The starting design is a 63-residue helical minibinder that lies against a helical surface of a DUF4254 domain-containing protein from Tessaracoccus.

Target sequence: MTSNDAVRRPDGRRRLAEWFAAVVASRAGAPGAATGPSARVQSVKEEFAALRSNLIYRIEHSALFDDAALLTREFHLALMRWEDAQDNNDDDLLQRAASEVEFSFRTARSHAETVGLTHLPAGSRAKADRAIRAVRLAERAASEEEREEAVAHVAGLLDALSLYYLPSPTEVPHLLGTTP

Starting binder: MSEYERKRRKFRNFMHRMFPDDEDLQDEADDFLASVSEAEFLYFYERFLDKLEEEGLTEEFRQ

Predicted structure:
């Protein structure tokens, strides 16, 4: 039984077709996507906003927030095309535009999560890693005084990084309040 | 022809050749290609190559 007779691998063609169908289905949304295209786009906007309010995520997966990153640009262009489509009252156009928003967002997010800190300039990666560790320390602060010191420390690291797509130092107090 | 256009055509031809009796899948591939941007397609294409290697279909794709 050293041949394929005892253990049959599933058909690779079938698995490829199923995989591609899943990619296409993810662009069309979940089975509960009977919700209108506006609700689907709003859901993407809310998810993006939630990620943008997560301080660690904004540092670690910064490609998603860099408008010069190709896939992030495509997501923003899809949002612009969605806004344009709303002026036409064409339901098929709205459904397709909403699907493009969903697909481009998931694609941009997947890329950002894959590349992580390598999106940053090589000279900035160690400091960004320190910033992430400083945020985690701030989340564990036992007193308001420790929290204020930790906030200042994180803000100092972000100021020294000075990258436009990372959180600004002035955002730190608010974002730490919303970080789970 | 740009490299993007070559990859796009190669992907389409492969999907139609490998699934000649599955018109729904062929239509889905054509609709996908009509709806994605160049950047989105090129990112997908690398994931597609990874999937081909996983399933042992790389040589059939090179045809």
């Amino acid at each position: 039984m050293t041949s394929n007779d005892a253990v049959r691998r599933p058909d690779g063609r079938r698995r490829l077709a199923e995989w591609f169908a899943a990619v296409v289905a993810s662009r069309a949304g979940a089975p509960g996507a009977a919700t209108g295209p506006s609700a689907r786009v709003q859901s993407v906007k809310e998810e993006f906003a939630a990620l943008r309010s997560n301080l660690i995520y904004r540092i670690e997966h910064s490609a998603l927030f860099d408008d010069a990153a190709l896939l992030t640009r495509e997501f923003h262009l899809a949002l612009m095309r969605w806004e344009d489509a709303q002026d036409n009252n064409d339901d098929d156009l709205l459904q397709r535009a909403a699907s493009e928003v969903e697909f481009s967002f998931r694609t941009a997010r997947s890329h950002a999560e894959t590349v992580g800190l390598t999106h940053l300039p090589a000279g900035s990666r160690a400091k960004a890693d320190r910033a992430i560790r400083a945020v985690r320390l701030a989340e564990r602060a036992a007193s308001e005084e420790e929290r204020e010191e930790a906030v200042a420390h994180v803000a100092g690291l972000l100021d020294a990084l000075s990258l436009y797509y990372l959180p600004s130092p002035t955002e730190v107090p608010h974002l730490l309040g919303t970080t789970p | 022809m740009s490299e993007y256009e070559r990859k796009r055509r190669k992907f389409r031809n492969f999907m139609h050749r490998m699934f000649p009796d599955d018109e729904d899948l062929q239509d889905e591939a054509d609709d996908f290609l009509a709806s994605v941007s160049e950047a989105e397609f090129l990112y997908f294409y690398e994931r597609f190559l990874d999937k081909l290697e996983e399933e042992g279909l790389t040589e059939e794709f090179r045809q």

The binder's first two helices gather around target Phe20, while its third runs from target Leu70 and Phe103 past Trp19 to Leu16 and Arg15. All structures and binding changes here are computed predictions, not measurements. Each round alters the parent sequence, the best design so far, and only replacements that improve on it are carried forward.

## Round 1: Leu57Trp

Binder Leu57, in the fourth helix, rests against target Arg13 and Leu16. Modelled in the complex, the Leu57Trp variant is seemingly a weaker binder. Tryptophan keeps the Arg13 contact but loses Leu16, perhaps because its ring fits poorly here.

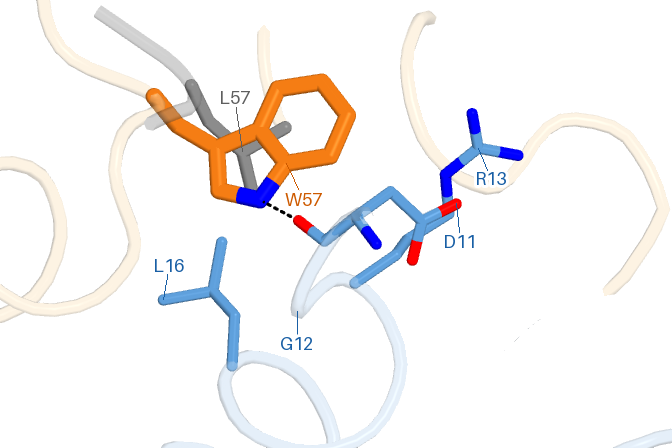
Leu57Trp, with the old side chain gray, the new one orange, and target Asp11, Gly12, Arg13 and Leu16 blue. In every panel, a dashed line is a polar contact in that particular model; the text counts only contacts that most of the models share.

## Round 2: Glu28Asn

Binder Glu28, in the second helix, touches target Val24. Predicted affinity following Glu28Asn turns out essentially unchanged. Asparagine only grazes target Phe20 and Val24, suggesting that the glutamate contributes little.

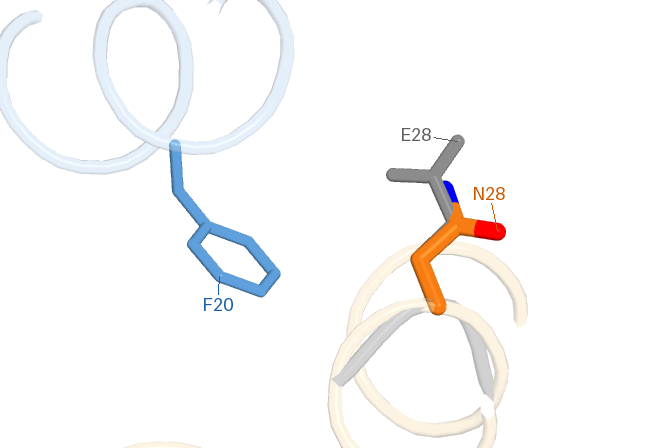
Glu28Asn beside target Phe20, with the old binder laid onto the new pose.

## Round 3: Arg47Lys

Binder Arg47, in the third helix, brushes target Trp19. In the Arg47Lys variant, modelled recognition of the target is intact. Lysine preserves both the positive charge and the faint contact.

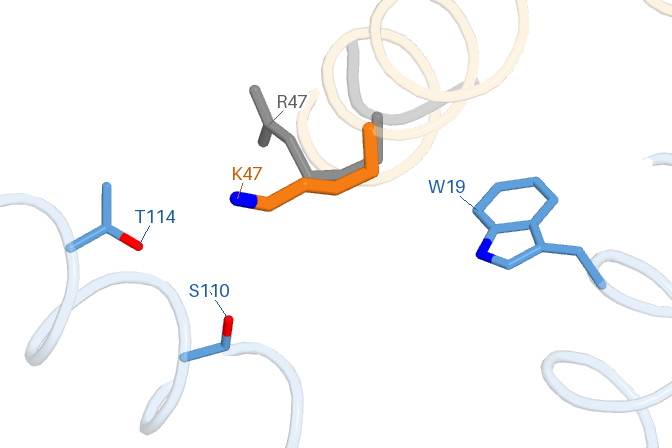
Arg47Lys with target Trp19, Ser110 and Thr114.

## Round 4: Tyr43His

Binder Tyr43, in the third helix, lies against target Leu71, Thr107 and His111 and hydrogen-bonds to Ser110. With Tyr43His in the binder, predicted affinity holds. Histidine touches the same residues without that bond, so ring packing may suffice.

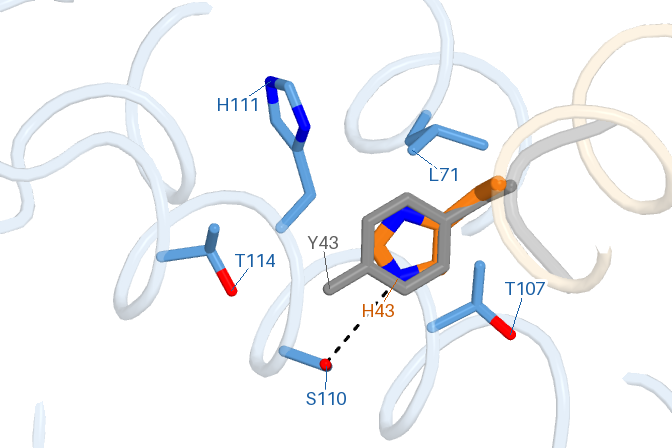
Tyr43His among target Leu71, Thr107, Ser110, His111 and Thr114.

## Round 5: Phe19Met and Glu40Asp

Binder Phe19, in a loop, covers target Arg13, Leu16 and Ala17, while third-helix Glu40 meets target Phe103. The modelled double variant seems no different as a binder. Methionine retains only Arg13, and aspartate trades Phe103 for a salt bridge to target Arg27. The pose shifts, and gains may offset losses.

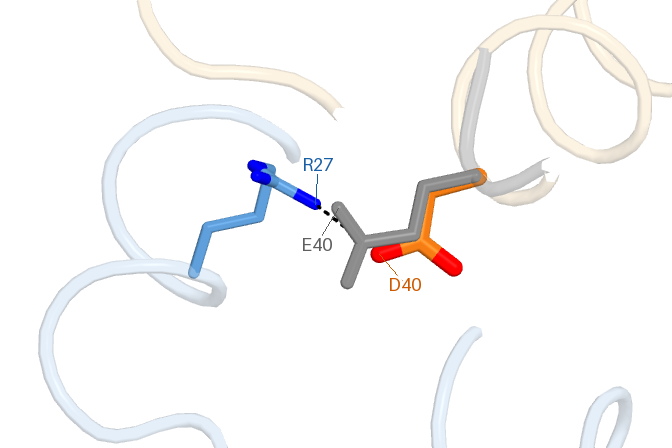
Glu40Asp beside target Arg27, with the old binder laid onto the new pose.

## Round 6: Glu40Asp

Binder Glu40, against target Phe103, is now replaced alone. Computed affinity turns out about the same. The shift and salt bridge recur, possibly compensating as binder Ser35 loses its hydrogen bond to target Arg27 and binder Tyr43 leaves target Leu71 and Thr107. Phe19Met therefore appears to have little effect of its own.

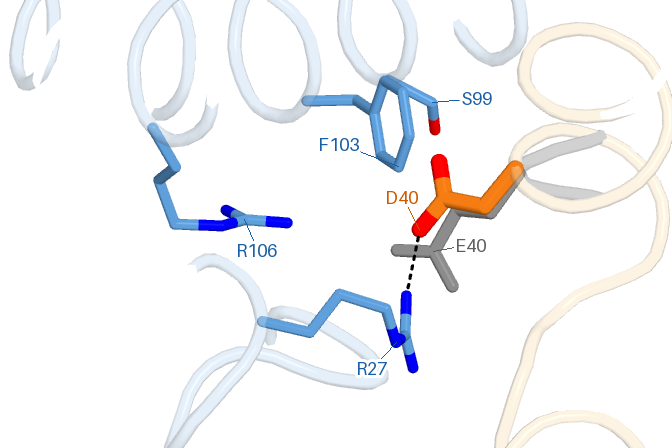
Glu40Asp with target Arg27, Ser99, Phe103 and Arg106, the old binder overlaid on the new pose.

## Round 7: Phe44Trp

Binder Phe44, in the third helix, contacts target Trp19, Phe20 and Val23. In the Phe44Trp variant, predicted recognition is better. Tryptophan keeps Val23, reaches target Phe103, Thr107 and Ser110, and hydrogen-bonds to Thr107, while binder Arg47 settles against target Trp19. The larger ring, with its donor nitrogen, probably helps by bridging target helices. This variant becomes the parent sequence.

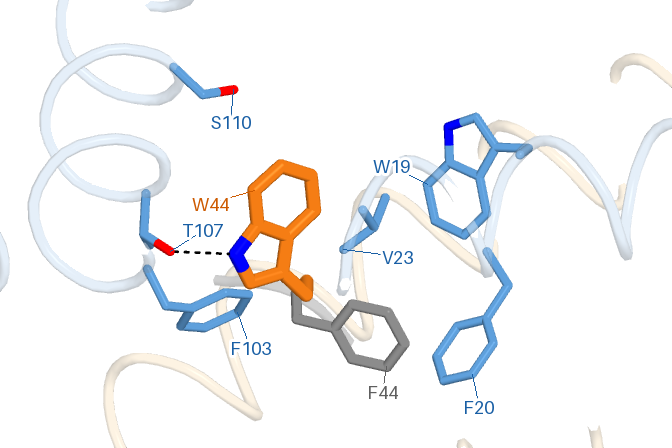
Phe44Trp among target Trp19, Phe20, Val23, Phe103, Thr107 and Ser110.

## Round 8: Glu60Leu

Binder Glu60, in the fourth helix, has no lasting contact with the target. When Glu60Leu goes into the binder, predicted affinity rises. Leucine makes no lasting contact either, and binder Phe14 loses target Leu16, so the contacts do not explain the gain. The replacement joins the parent sequence.

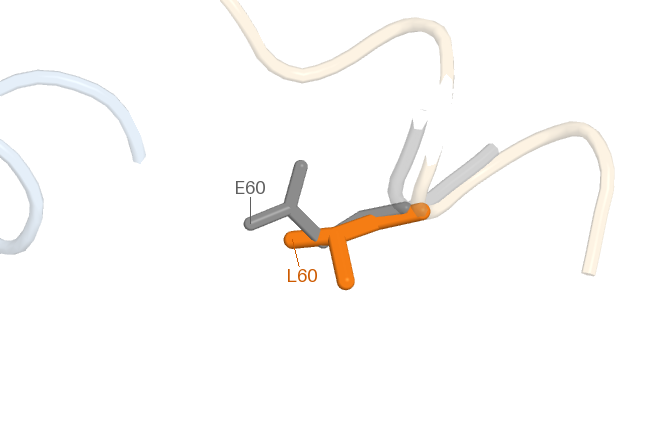
Glu60Leu, with no target residue near enough to draw.

## Round 9: Phe48Leu

Binder Phe48, in the third helix, presses against target Leu16 and Trp19. The modelled Phe48Leu variant appears to be a far weaker binder. Leucine keeps only Trp19, and binder Lys51 also loses target Leu16. The smaller side chain probably cannot span this hydrophobic patch.

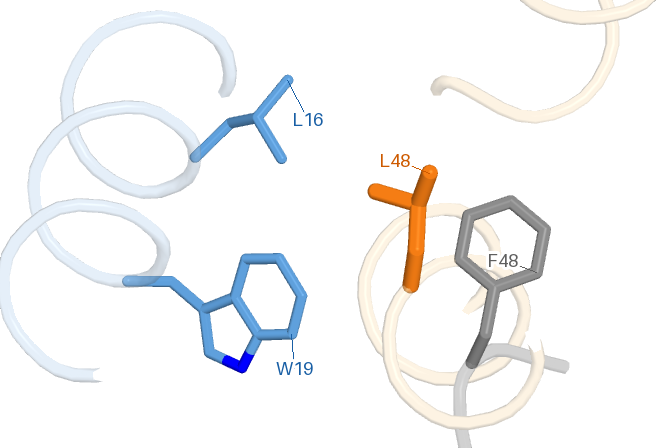
Phe48Leu with target Leu16 and Trp19.

## Round 10: Glu28Lys

In the current parent sequence, Glu28 only skims target Phe20 and Ala21. Predicted affinity following Glu28Lys turns out much lower. Lysine reaches target Val24, but the pose shifts and binder Phe32 exchanges that residue for target Arg27. A positive charge near Arg27 may disfavor the earlier arrangement.

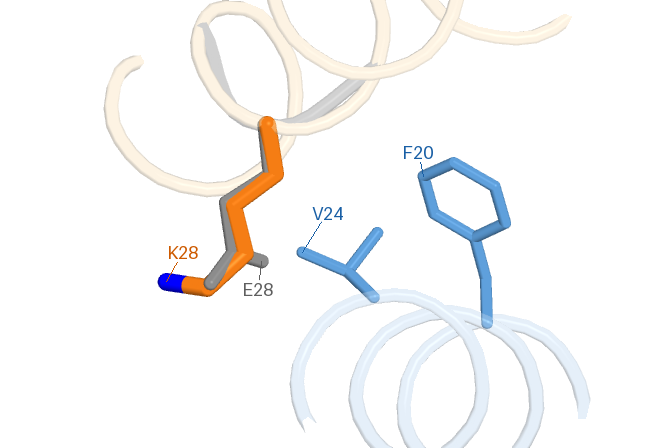
Glu28Lys with target Phe20 and Val24, the old binder overlaid on the new pose.

## Round 11: Ala29Val and Glu55Asp

Binder Ala29, in the second helix, touches target Phe20; third-helix Glu55 lies against target Gly12 and forms a salt bridge with Arg15. In the double variant, computed recognition is far poorer. Both new residues keep these contacts, yet the pose shifts. Valine's bulk or aspartate's shorter reach could be responsible.

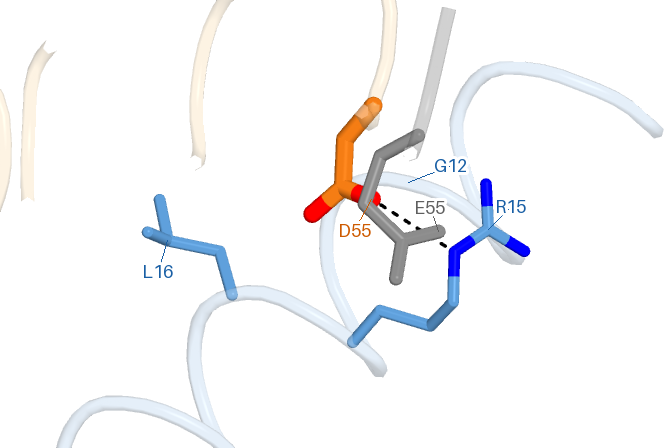
Glu55Asp with target Gly12, Arg15 and Leu16.

## Round 12: Met18Ile

Binder Met18, in the first helix, leans on target Arg13. With Met18Ile in place, expected affinity holds. Isoleucine makes the same contact, suggesting that either nonpolar shape can serve.

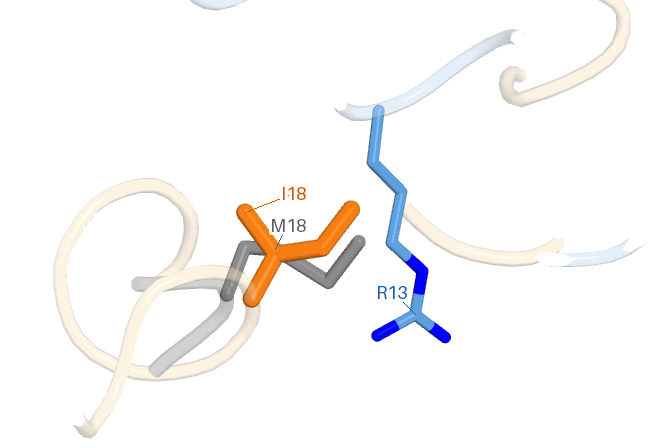
Met18Ile beside target Arg13.

## Round 13: Trp44Asn

Binder Trp44 now sits among target Trp19, Val23, Phe103, Thr107 and Ser110, hydrogen-bonded to Thr107. As modelled, the Trp44Asn variant is seemingly a much weaker binder. Asparagine scarcely reaches Trp19 and Val23, and the pose shifts. A hydrogen-bonding group apparently cannot substitute for the large ring.

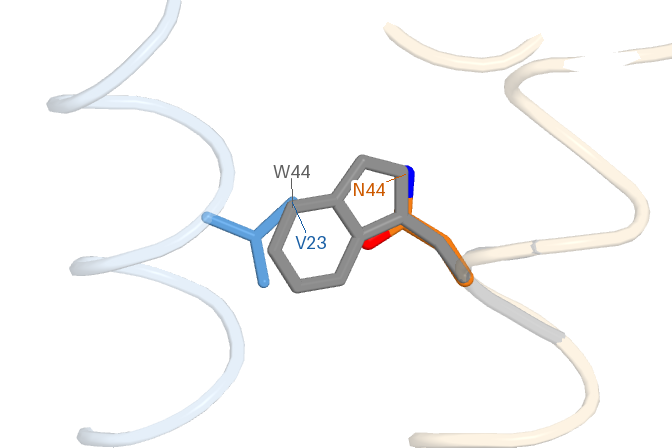
Trp44Asn beside target Val23, with the old binder laid onto the new pose.

## Round 14: Lys10Arg and Glu28Met

Binder Lys10, in the first helix, has no consistent target contact, and Glu28 grazes target Phe20 and Ala21. Predicted affinity following both replacements turns out higher. Arginine also finds no steady partner, whereas methionine rests on target Ala21 and Val24, and binder Phe14 regains target Leu16. The added nonpolar packing is a plausible cause, although neither replacement is tested alone. Both enter the parent sequence.

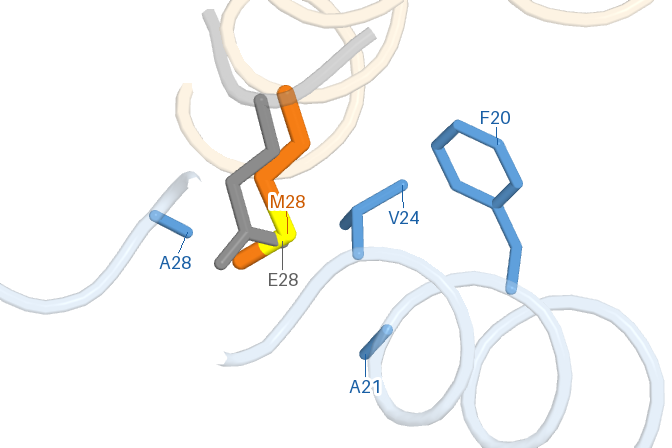
Glu28Met with target Phe20, Ala21, Val24 and Ala28.

## Round 15: Met15Leu and Glu55Asp

Binder Met15, in the first helix, contacts target Phe20, while binder Glu55 meets target Gly12 and pairs with Arg15. In this variant, predicted recognition is much poorer. Those contacts survive, but the pose shifts and binder Phe32 leaves target Val24 and Phe103. Glu55Asp, shared with round 11, is the natural suspect, though its effect is never isolated.

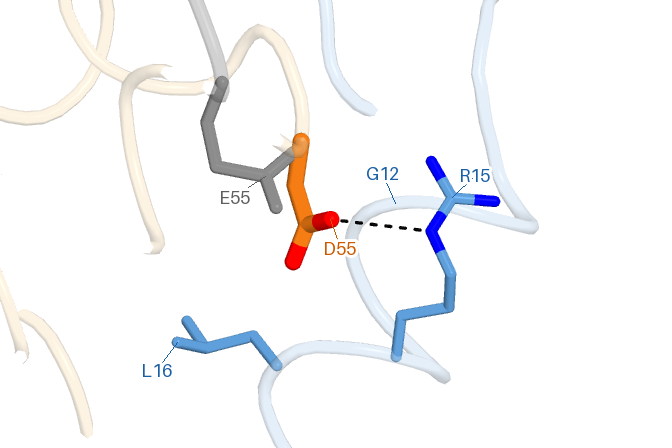
Glu55Asp beside target Gly12, Arg15 and Leu16.

## Round 16: Lys51Val

Binder Lys51, in the third helix, lies along target Leu16 and Trp19. When Lys51Val is introduced, computed affinity falls sharply. Valine touches both residues, but the binder shifts and its Phe32 again loses target Val24 and Phe103. A short, branched side chain may suit this helical site less well than lysine's flexible hydrocarbon stem.

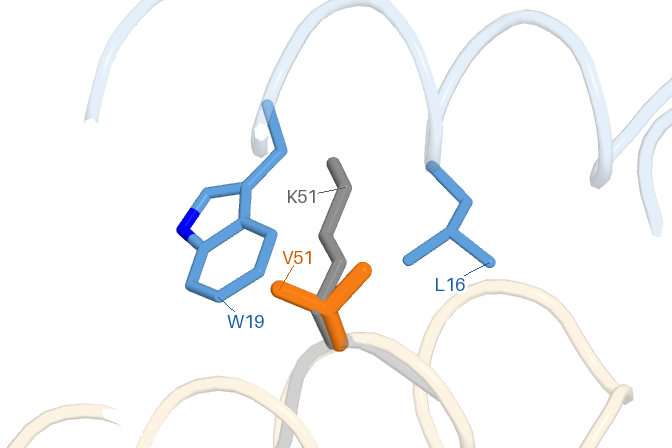
Lys51Val with target Leu16 and Trp19, the old binder overlaid on the new pose.

## Round 17: Phe48Asn

Binder Phe48 still covers target Leu16 and Trp19. The modelled Phe48Asn variant seems a far weaker binder. Asparagine hardly meets either residue, and binder Tyr43 loses hydrogen bonds to target Thr114 and the Ser110 backbone. Together with Phe48Leu, this suggests a need for a broad aromatic surface.

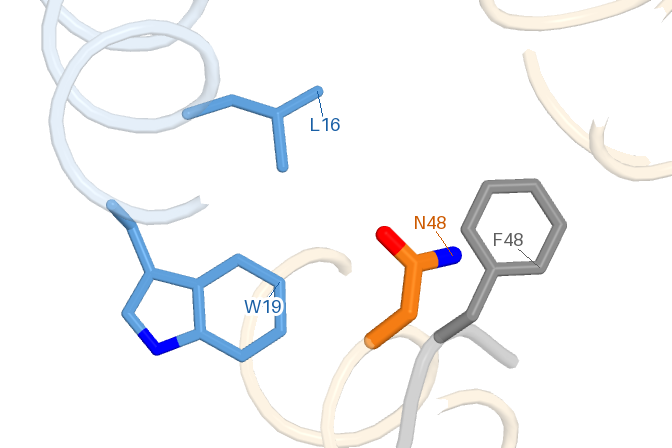
Phe48Asn with target Leu16 and Trp19.

## Round 18: Leu57Gln

Binder Leu57 rests on target Arg13 and Leu16. Predicted affinity following Leu57Gln turns out about the same. Glutamine touches target Gly12 instead. Since losing Leu16 is tolerated here, the setback with tryptophan more likely reflects its bulk.

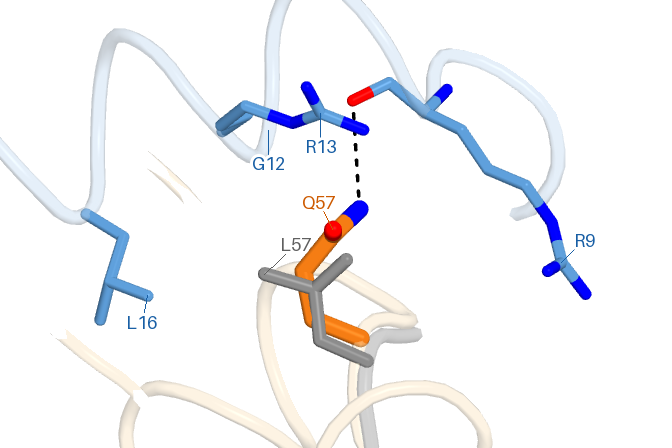
Leu57Gln with target Arg9, Gly12, Arg13 and Leu16.

## The final design

The best design is the parent sequence from round 14, carrying Lys10Arg, Glu28Met, Phe44Trp and Glu60Leu. It is predicted to bind far better than the starting design, with a confidently modelled interface.

Final binder: MSEYERKRRRFRNFMHRMFPDDEDLQDMADDFLASVSEAEFLYWYERFLDKLEEEGLTELFRQ

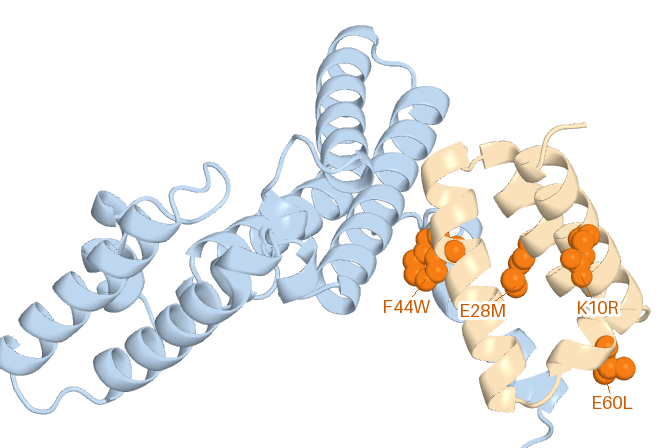
The final complex, with the target pale blue, the binder pale orange, and side chains that differ from the start as orange spheres.

The predictions favor large aromatic side chains on the binder's third helix: tryptophan at 44, spanning target Val23 and Phe103 and hydrogen-bonding to Thr107, and phenylalanine at 48, over target Leu16 and Trp19. They also favor lysine over valine at 51. Less certainly, because the evidence comes from paired replacements, they favor methionine at 28, against target Ala21 and Val24, and glutamate at 55, beside target Arg15. Leucine at 60 helps for reasons the contacts do not reveal.

Binder positions 18, 19, 40, 43 and 47 tolerate the replacements tried, and 57 accepts glutamine. The predictions argue against tryptophan at 57, lysine at 28, and smaller side chains at 44, 48 and 51.